# Tuning a minibinder against a Polaribacter glyoxalase

The target is a glyoxalase from an unclassified Polaribacter.

Target sequence: MDARKDLRPVLPTIEETDKCSVEEKFQNETLRQIIKLQHYLLIALFKTYAFTRKTDLQTTSEQRIKRFIESALSKDLAFKNRLIGVIIGQFTMEELEIYKENSSEFNKRILAILKKRLKDSLSELVPKASIL

Starting minibinder: GEEEEEEEEELELEEEQDELFDEIFEGLDSEDYWERYDEFYDFLDEKNIDIEDEDFTAKEFVEVLKEFLEEINQ

Predicted structure:
């Protein structure tokens, strides 16, 4: 029963050779699709996180926001693990078995993709109405 | 990689880290929050700490937060 996969976006074909590691294949075939599926939820969760930390993204520079994203997903354990859980929650049971074989490495790859996606989405994180 | 023991300890460290974050930023308005945030990164630079380093553990990060909290409370 792979109905979860039916919701995922179709990504551009990535030519993968037999040189790709198991982790790289899982990243390209599963993690990227799920992270794109969850894009707007991830934006909303990050805005909620900033509010919870009493951080006003409207009152700072894009460089500080990018550093804030980096630290939040690297070192804020509660938030980091929450986002990983959002991604894992979309796995099939077969995908979970693959993940369990190297969960630490897959978590690193999940977080790397999330960081880049959030840093590339600053306009969604900070409405342009932030004028002082 | 075999960092599973560190991941199992992360759940125990989450609550401690959250309390440290709350103390470091307690009572600050938005302007003071960003100033404290800059101070924290200056502190990391002084210690030559790269928080993106894969070998830098969650337990080590908690110790850095404790050191910073002590520094700002002087």
């Amino acid at each position: 029963m792979d109905a979860r996969k039916d919701l995922r976006p179709v990504l551009p074909t990535i030519e993968e050779t037999d040189k790709c590691s198991v982790e790289e294949k899982f990243q390209n075939e599963t993690l990227r699709q799920i992270i794109k599926l969850q894009h707007y939820l991830l934006i909303a969760l990050f805005k909620t996180y900033a509010f919870t930390r009493k951080t006003d993204l409207q009152t700072t520079s894009e460089q500080r926001i990018k550093r804030f994203i980096e630290s939040a997903l690297s070192k804020d354990l509660a938030f980091k693990n929450r986002l990983i859980g959002v991604i894992i929650g979309q796995f099939t049971m077969e995908e979970l078995e693959i993940y369990k074989e190297n969960s630490s490495e897959f978590n690193k790859r999940i977080l790397a993709i999330l960081k880049k996606r959030l840093k590339d989405s600053l306009s969604e994180l900070v409405p342009k109405a932030s004028i002082l | 990689g075999e960092e599973e023991e560190e991941e199992e300890e992360e759940l125990e460290l989450e609550e401690e880290q959250d309390e440290l974050f709350d103390e470091i930023f307690e009572g600050l308005d938005s302007e003071d929050y960003w100033e404290r945030y800059d101070e924290f990164y200056d502190f990391l630079d002084e210690k030559n700490i790269d928080i993106e380093d894969e070998d830098f553990t969650a337990k080590e990060f908690v110790e850095v937060l404790k050191e910073f909290l002590e520094e700002i409370n002087q």

Every structure and binding effect here is a computed prediction, with nothing measured at the bench.

## Trial 1: E4M+E7D+E52L+E54S

Four binder glutamates change, two in helix 1 and two in the loop between helices 2 and 3. Their contacts are unknown, since the starting design has no reliable placement on the target. The set is predicted to be binding-neutral. Shedding three negative charges leaves the placement just as uncertain, and the starting design remains the baseline.

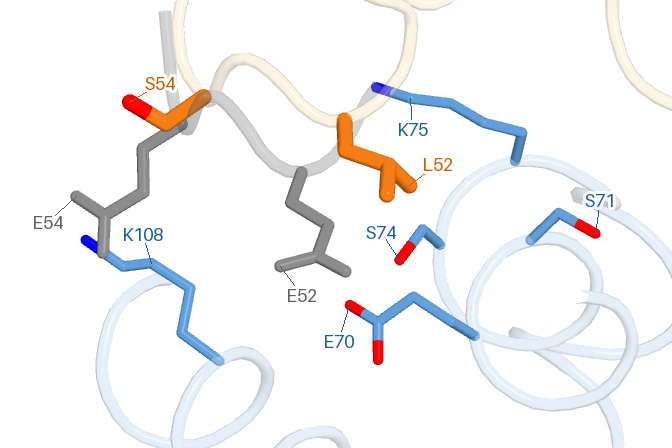
E52L+E54S near target E70, S71, S74, K75 and K108, with old side chains in gray, new ones in orange and target residues in blue. Throughout, dashed lines are the polar contacts of just the one model drawn; the text follows the consensus of the predictions, so the two can differ.

## Trial 2: E7D+E14V+F61R

Two helix 1 glutamates and a helix 3 phenylalanine change, none with known target partners. Predicted engagement of the target wanes. A charge in place of binder F61 might disturb hydrophobic packing, but the variant offers no trustworthy contacts to check this against.

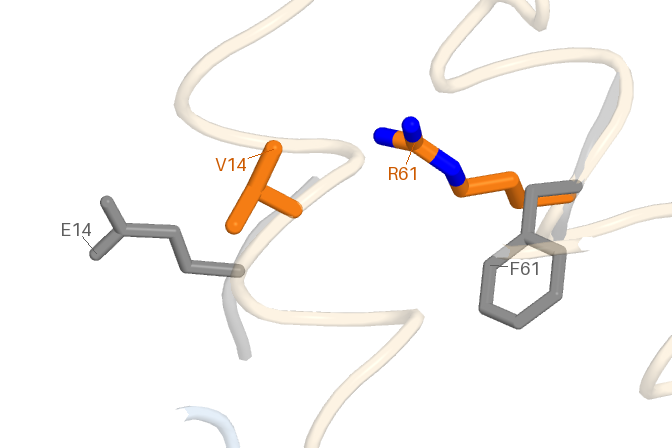
E14V+F61R, with the old binder laid onto the new pose and no target residue near enough to draw.

## Trial 3: E7Q+D18A+F56I+F61P

This set removes two acids from helix 1 and replaces phenylalanines in the loop and helix 3, all without established contacts. It impairs modelled binding. The placement stays unresolved. Proline may break helix 3, although any of the four mutations could contribute.

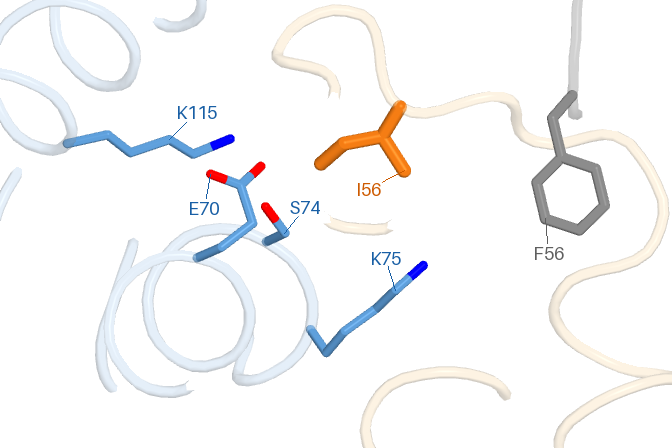
F56I near target E70, S74, K75 and K115, with the old binder overlaid on the new pose.

## Trial 4: E7A+E14D+Q17A+I51V

Three side chains in helix 1 and one in the loop get shorter, again with no known contacts beforehand. Predicted binding deteriorates. Neither design docks convincingly, so contacts cannot explain the decline.

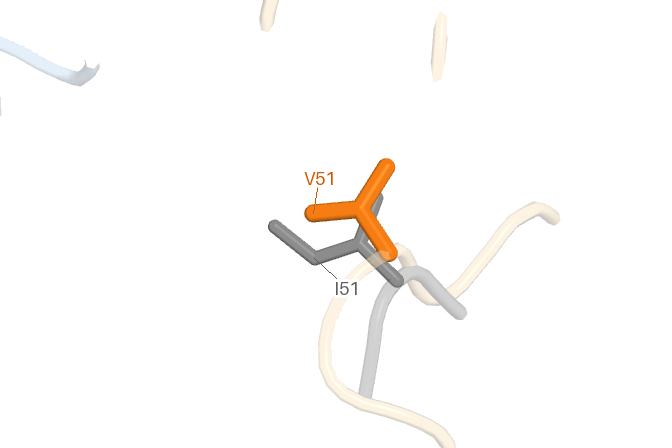
I51V, with the old binder superimposed on the new pose and no target residue within drawing range.

## Trial 5: D18N

Binder D18 in helix 1, whose partners are uncertain, becomes its uncharged look-alike. Were the binder to take on D18N, the expected result would be little change in binding. Removing this charge is not enough to settle the binder on the target.

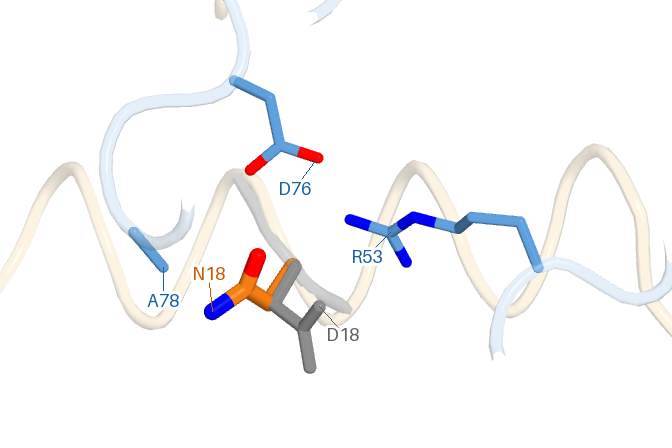
D18N beside target R53, D76 and A78.

## Trial 6: F61W

Binder F61 in helix 3, still without a defined contact, gets a larger ring system. The variant is a comparable predicted hit to the baseline, and its position remains doubtful. Both sets that removed this aromatic ring fared worse, which hints that a ring suits the site. No mutation has been kept so far.

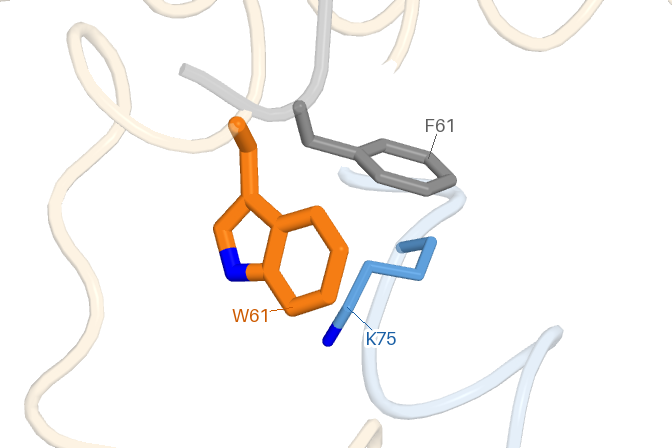
F61W beside target K75.

## Trial 7: Y33F

Binder Y33 in helix 2, which has no dependable contacts, loses its hydroxyl. Y33F is a predicted gain for binding and joins the baseline.

The binder now has a credible pose, with F33 resting against target T55. A hydroxyl is costly to bury without a hydrogen-bond partner, so removing it may let the ring settle against the target more easily.

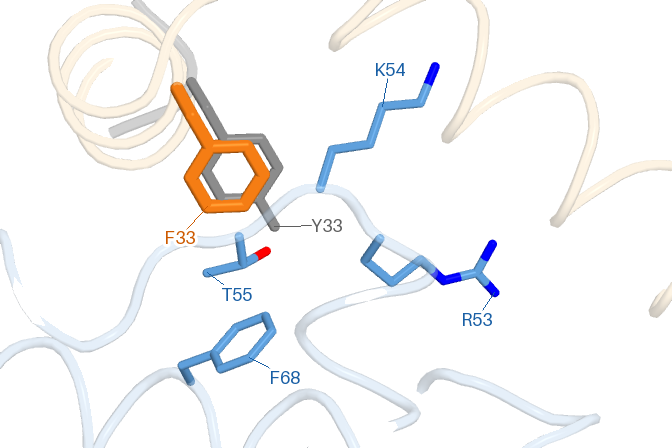
Y33F among target R53, K54, T55 and F68.

## Trial 8: E12R+W34F+Y41W

Binder E12 in helix 1 makes no lasting target contact. In helix 2, W34 nestles against target T55, T60, R64 and F68 and hydrogen-bonds to the D56 backbone, while binder Y41 lies against target R67.

Modelled engagement weakens, and the set is dropped. The pose becomes uncertain again, so there are no new contacts to show which mutation is responsible.

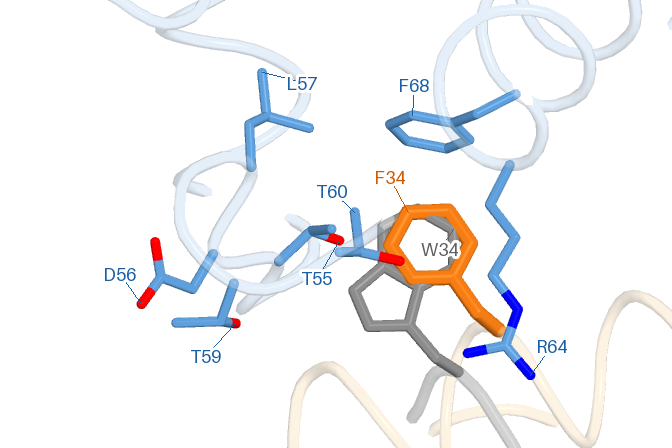
W34F surrounded by target residues including T55, D56, T60, R64 and F68.

## Trial 9: Y37F+Y41W+E54D

In helix 2, binder Y37 lies against target R67 and F68 and hydrogen-bonds to their backbone and to target S71. Binder Y41 touches target R67, and the loop's E54 forms a salt bridge with target K108. The combination improves predicted binding, and all three mutations carry forward.

Binder F37 keeps its packing without the hydrogen bonds, W41 spans target R67 and E70, and D54 retains the salt bridge while also packing against K108. The loop engages further: binder I51 meets target S71, binder E52 meets target E70, and the binder's F56 backbone hydrogen-bonds to target K75. Broader packing plausibly outweighs the lost bonds, though no single mutation can take the credit.

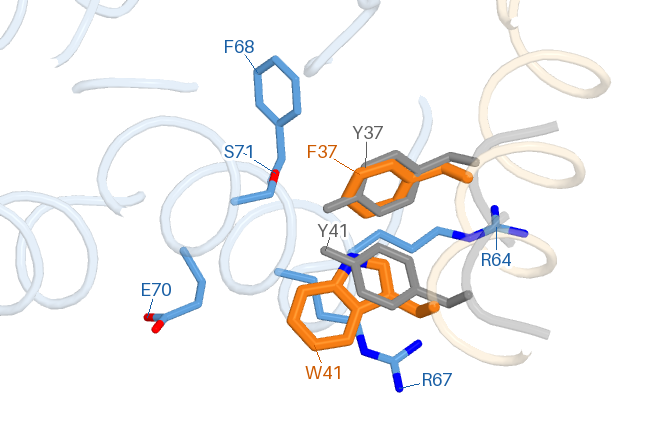
Y37F+Y41W beside target R64, R67, F68, E70 and S71.

## Trial 10: W34A

Binder W34 in helix 2 sits among target T55, L57, T60, R64 and F68 and hydrogen-bonds to the D56 backbone. After W34A, computed binding deteriorates sharply, and the binder can no longer be placed reliably.

A methyl group cannot fill the space of an aromatic ring, which suggests that this position anchors the interface. The baseline keeps W34.

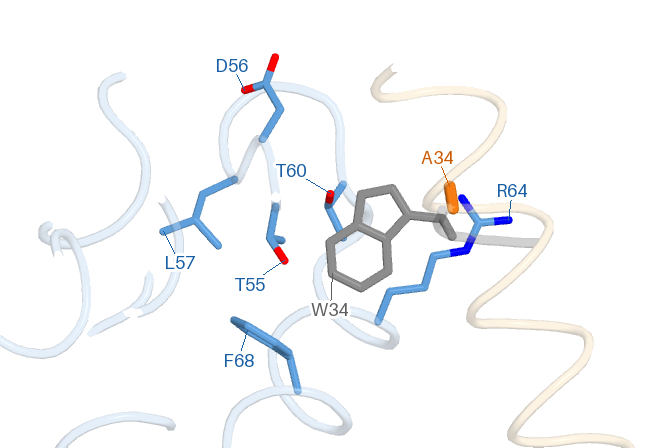
W34A among target T55, D56, L57, T60, R64 and F68.

## Trial 11: F56L

In the binder's loop, F56 leans on target K75 and hydrogen-bonds to it through the backbone. Taking on F56L brings a predicted improvement in binding, so the mutation is kept.

L56 still touches target K75, and the backbone hydrogen bond now comes from binder D53. The smaller leucine may let the loop rearrange around the lysine while still covering its hydrocarbon stem.

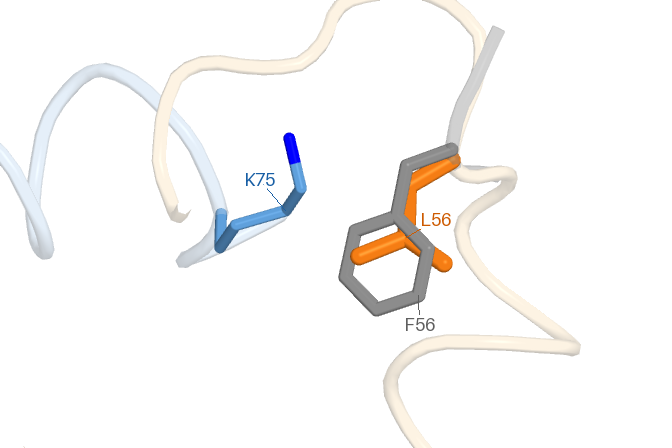
F56L next to target K75.

## Trial 12: E10F+F21Y+W34F+E52S

In helix 1, binder E10 hydrogen-bonds to target N81, and binder F21 rests on target R53 and D76. Binder W34 fills its site around target T55 and F68. The loop's E52 forms a salt bridge with target K115 but presses against the like-charged target E70. With these four mutations, the binder is a stronger predicted hit and becomes the baseline.

Binder F10 covers target L77 and N81, and Y21 keeps the old ring's partners. Binder F34 holds target T55, T60, R64 and F68, giving up L57 and the D56 bond. Binder S52 hydrogen-bonds to target E70. Elsewhere, binder Q17 and S30 gain packing against target L77 and T55 respectively. Binder E31 gains a salt bridge to target R64, while binder D18 loses one to target R53.

Covering a leucine and relieving a charge repulsion are plausible benefits, but neither is isolated. Since W34F and Y41W have now both appeared in improved designs, E12R becomes the suspect in trial 8, although the surrounding sequence also differs.

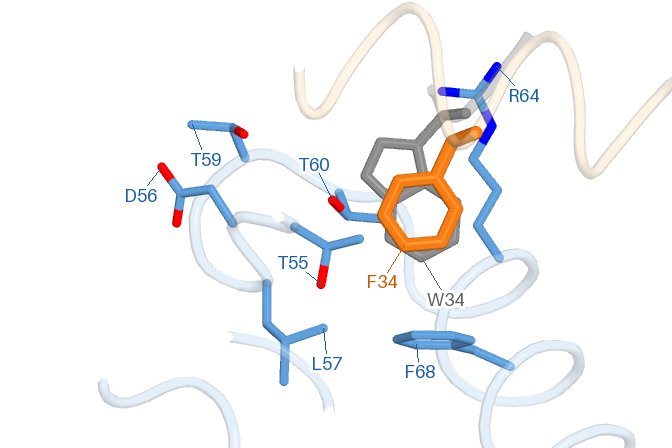
W34F with nearby target residues including T55, L57, T60, R64 and F68.

## Trial 13: D18N

Binder D18 in helix 1 now lies close to another acid, target D76. D18N is binding-neutral in the prediction, as in trial 5, and is not kept. N18 only grazes target D76 and A78, so this position may be too peripheral for the repulsion to matter much.

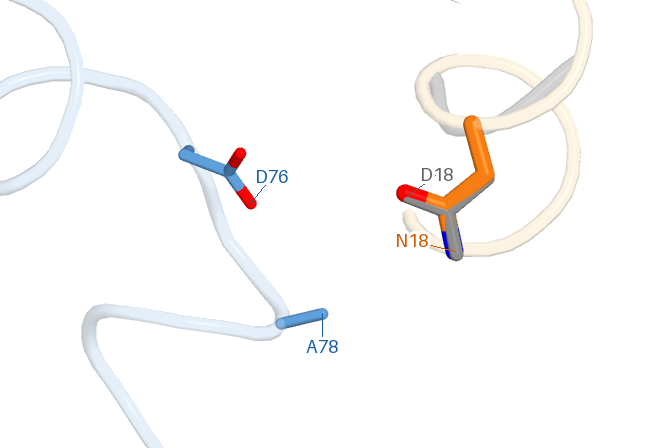
D18N near target D76 and A78.

## Trial 14: E35D

Binder E35 in helix 2 just brushes target R64. With the shorter aspartate, predicted engagement is essentially unchanged, and the baseline stands. D35 forms a salt bridge with target R64, but binder E31 loses its own. The arginine seems simply to trade partners.

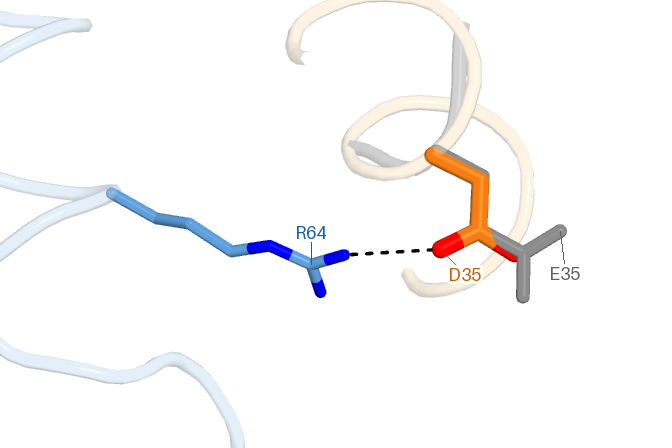
E35D beside target R64.

## Trial 15: L11M

Binder L11 in helix 1 has no consistent contact with the target. L11M hardly moves computed binding and is left behind. Methionine finds no steady partner either, as might be expected of a mild hydrophobic swap away from the interface.

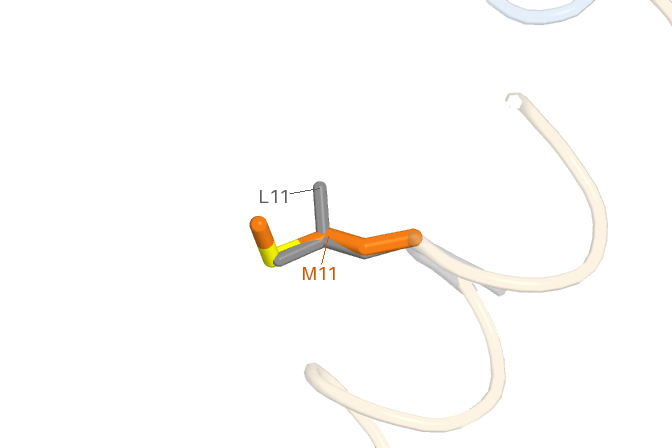
L11M, with no target residue close enough to show.

## Trial 16: F37P

Binder F37 lies against target R67, F68 and S71 from within helix 2. Predicted binding after F37P falls steeply, and the mutation is discarded.

The pose shifts: binder P37 and L28 meet target K54, binder F25 meets target R53, and binder F33 meets target F51. Binder S30 loses its hold on target T55 and D56. Proline removes the ring and probably distorts the helix, and the new contacts do not appear to compensate.

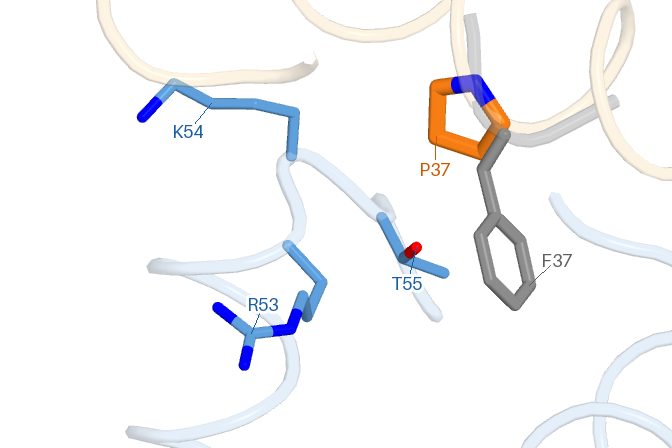
F37P near target R53, K54 and T55, with the old binder laid onto the new pose.

## Trial 17: A58I

Binder A58 in helix 3 tucks against target L77. Were the binder to adopt A58I, the predicted result would be a large loss of binding.

Despite its size, I58 scarcely reaches target L77. Binder F10 and Q17 also lose their packing on that leucine, and Q17 loses its hydrogen bond to the L77 backbone. The branched side chain likely wedges apart a snug junction, so alanine stays.

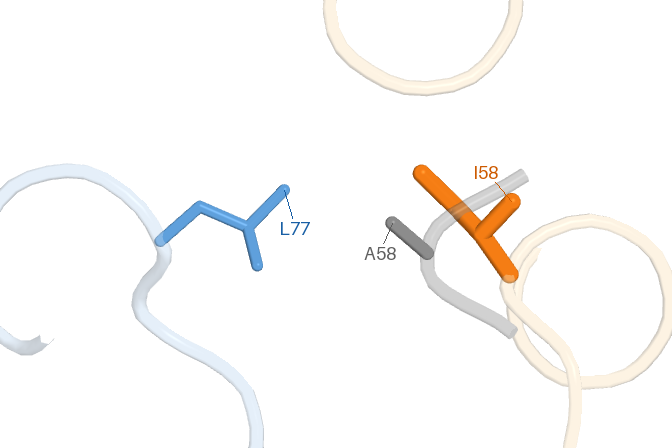
A58I next to target L77.

## The resulting design

The best design is the one from trial 12, with far better predicted binding than the start and a confidently modelled interface. It carries E10F+F21Y+Y33F+W34F+Y37F+Y41W+E52S+E54D+F56L.

Final sequence: GEEEEEEEEFLELEEEQDELYDEIFEGLDSEDFFERFDEFWDFLDEKNIDISDDDLTAKEFVEVLKEFLEEINQ

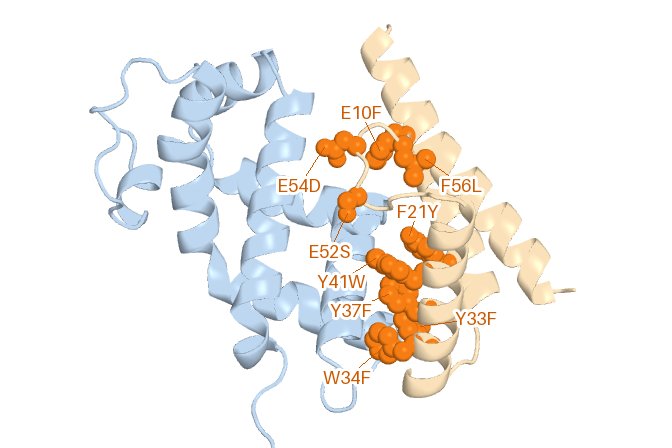
The whole final complex, with the target in pale blue, the binder in pale orange and side chains that differ from the start as orange spheres.

## What this target wants from a binder

The predictions favor an aromatic face on binder helix 2. Its F33, F34 and F37 gather around target F68 and reach T55, R64 and R67, while binder W41 extends the patch to target E70. Phenylalanine beats tyrosine at position 33. Position 34 appears to need a large side chain, with both tryptophan and phenylalanine serving.

In the binder's loop, the predictions favor leucine over phenylalanine at 56, with nearby backbone groups bonding to target K75. A small polar residue at 52 facing target E70 and an acid at 54 near target K108 also fit, although both were tested only in groups.

Around target L77, the favored design places binder F10, E14, Q17 and a small A58. Binder E31 and D38 supply acids for target R64, and offering it a different partner brings no predicted gain.

The changes to avoid, on these predictions, are stripping the ring from binder position 34, putting proline into a contacting helix and crowding position 58.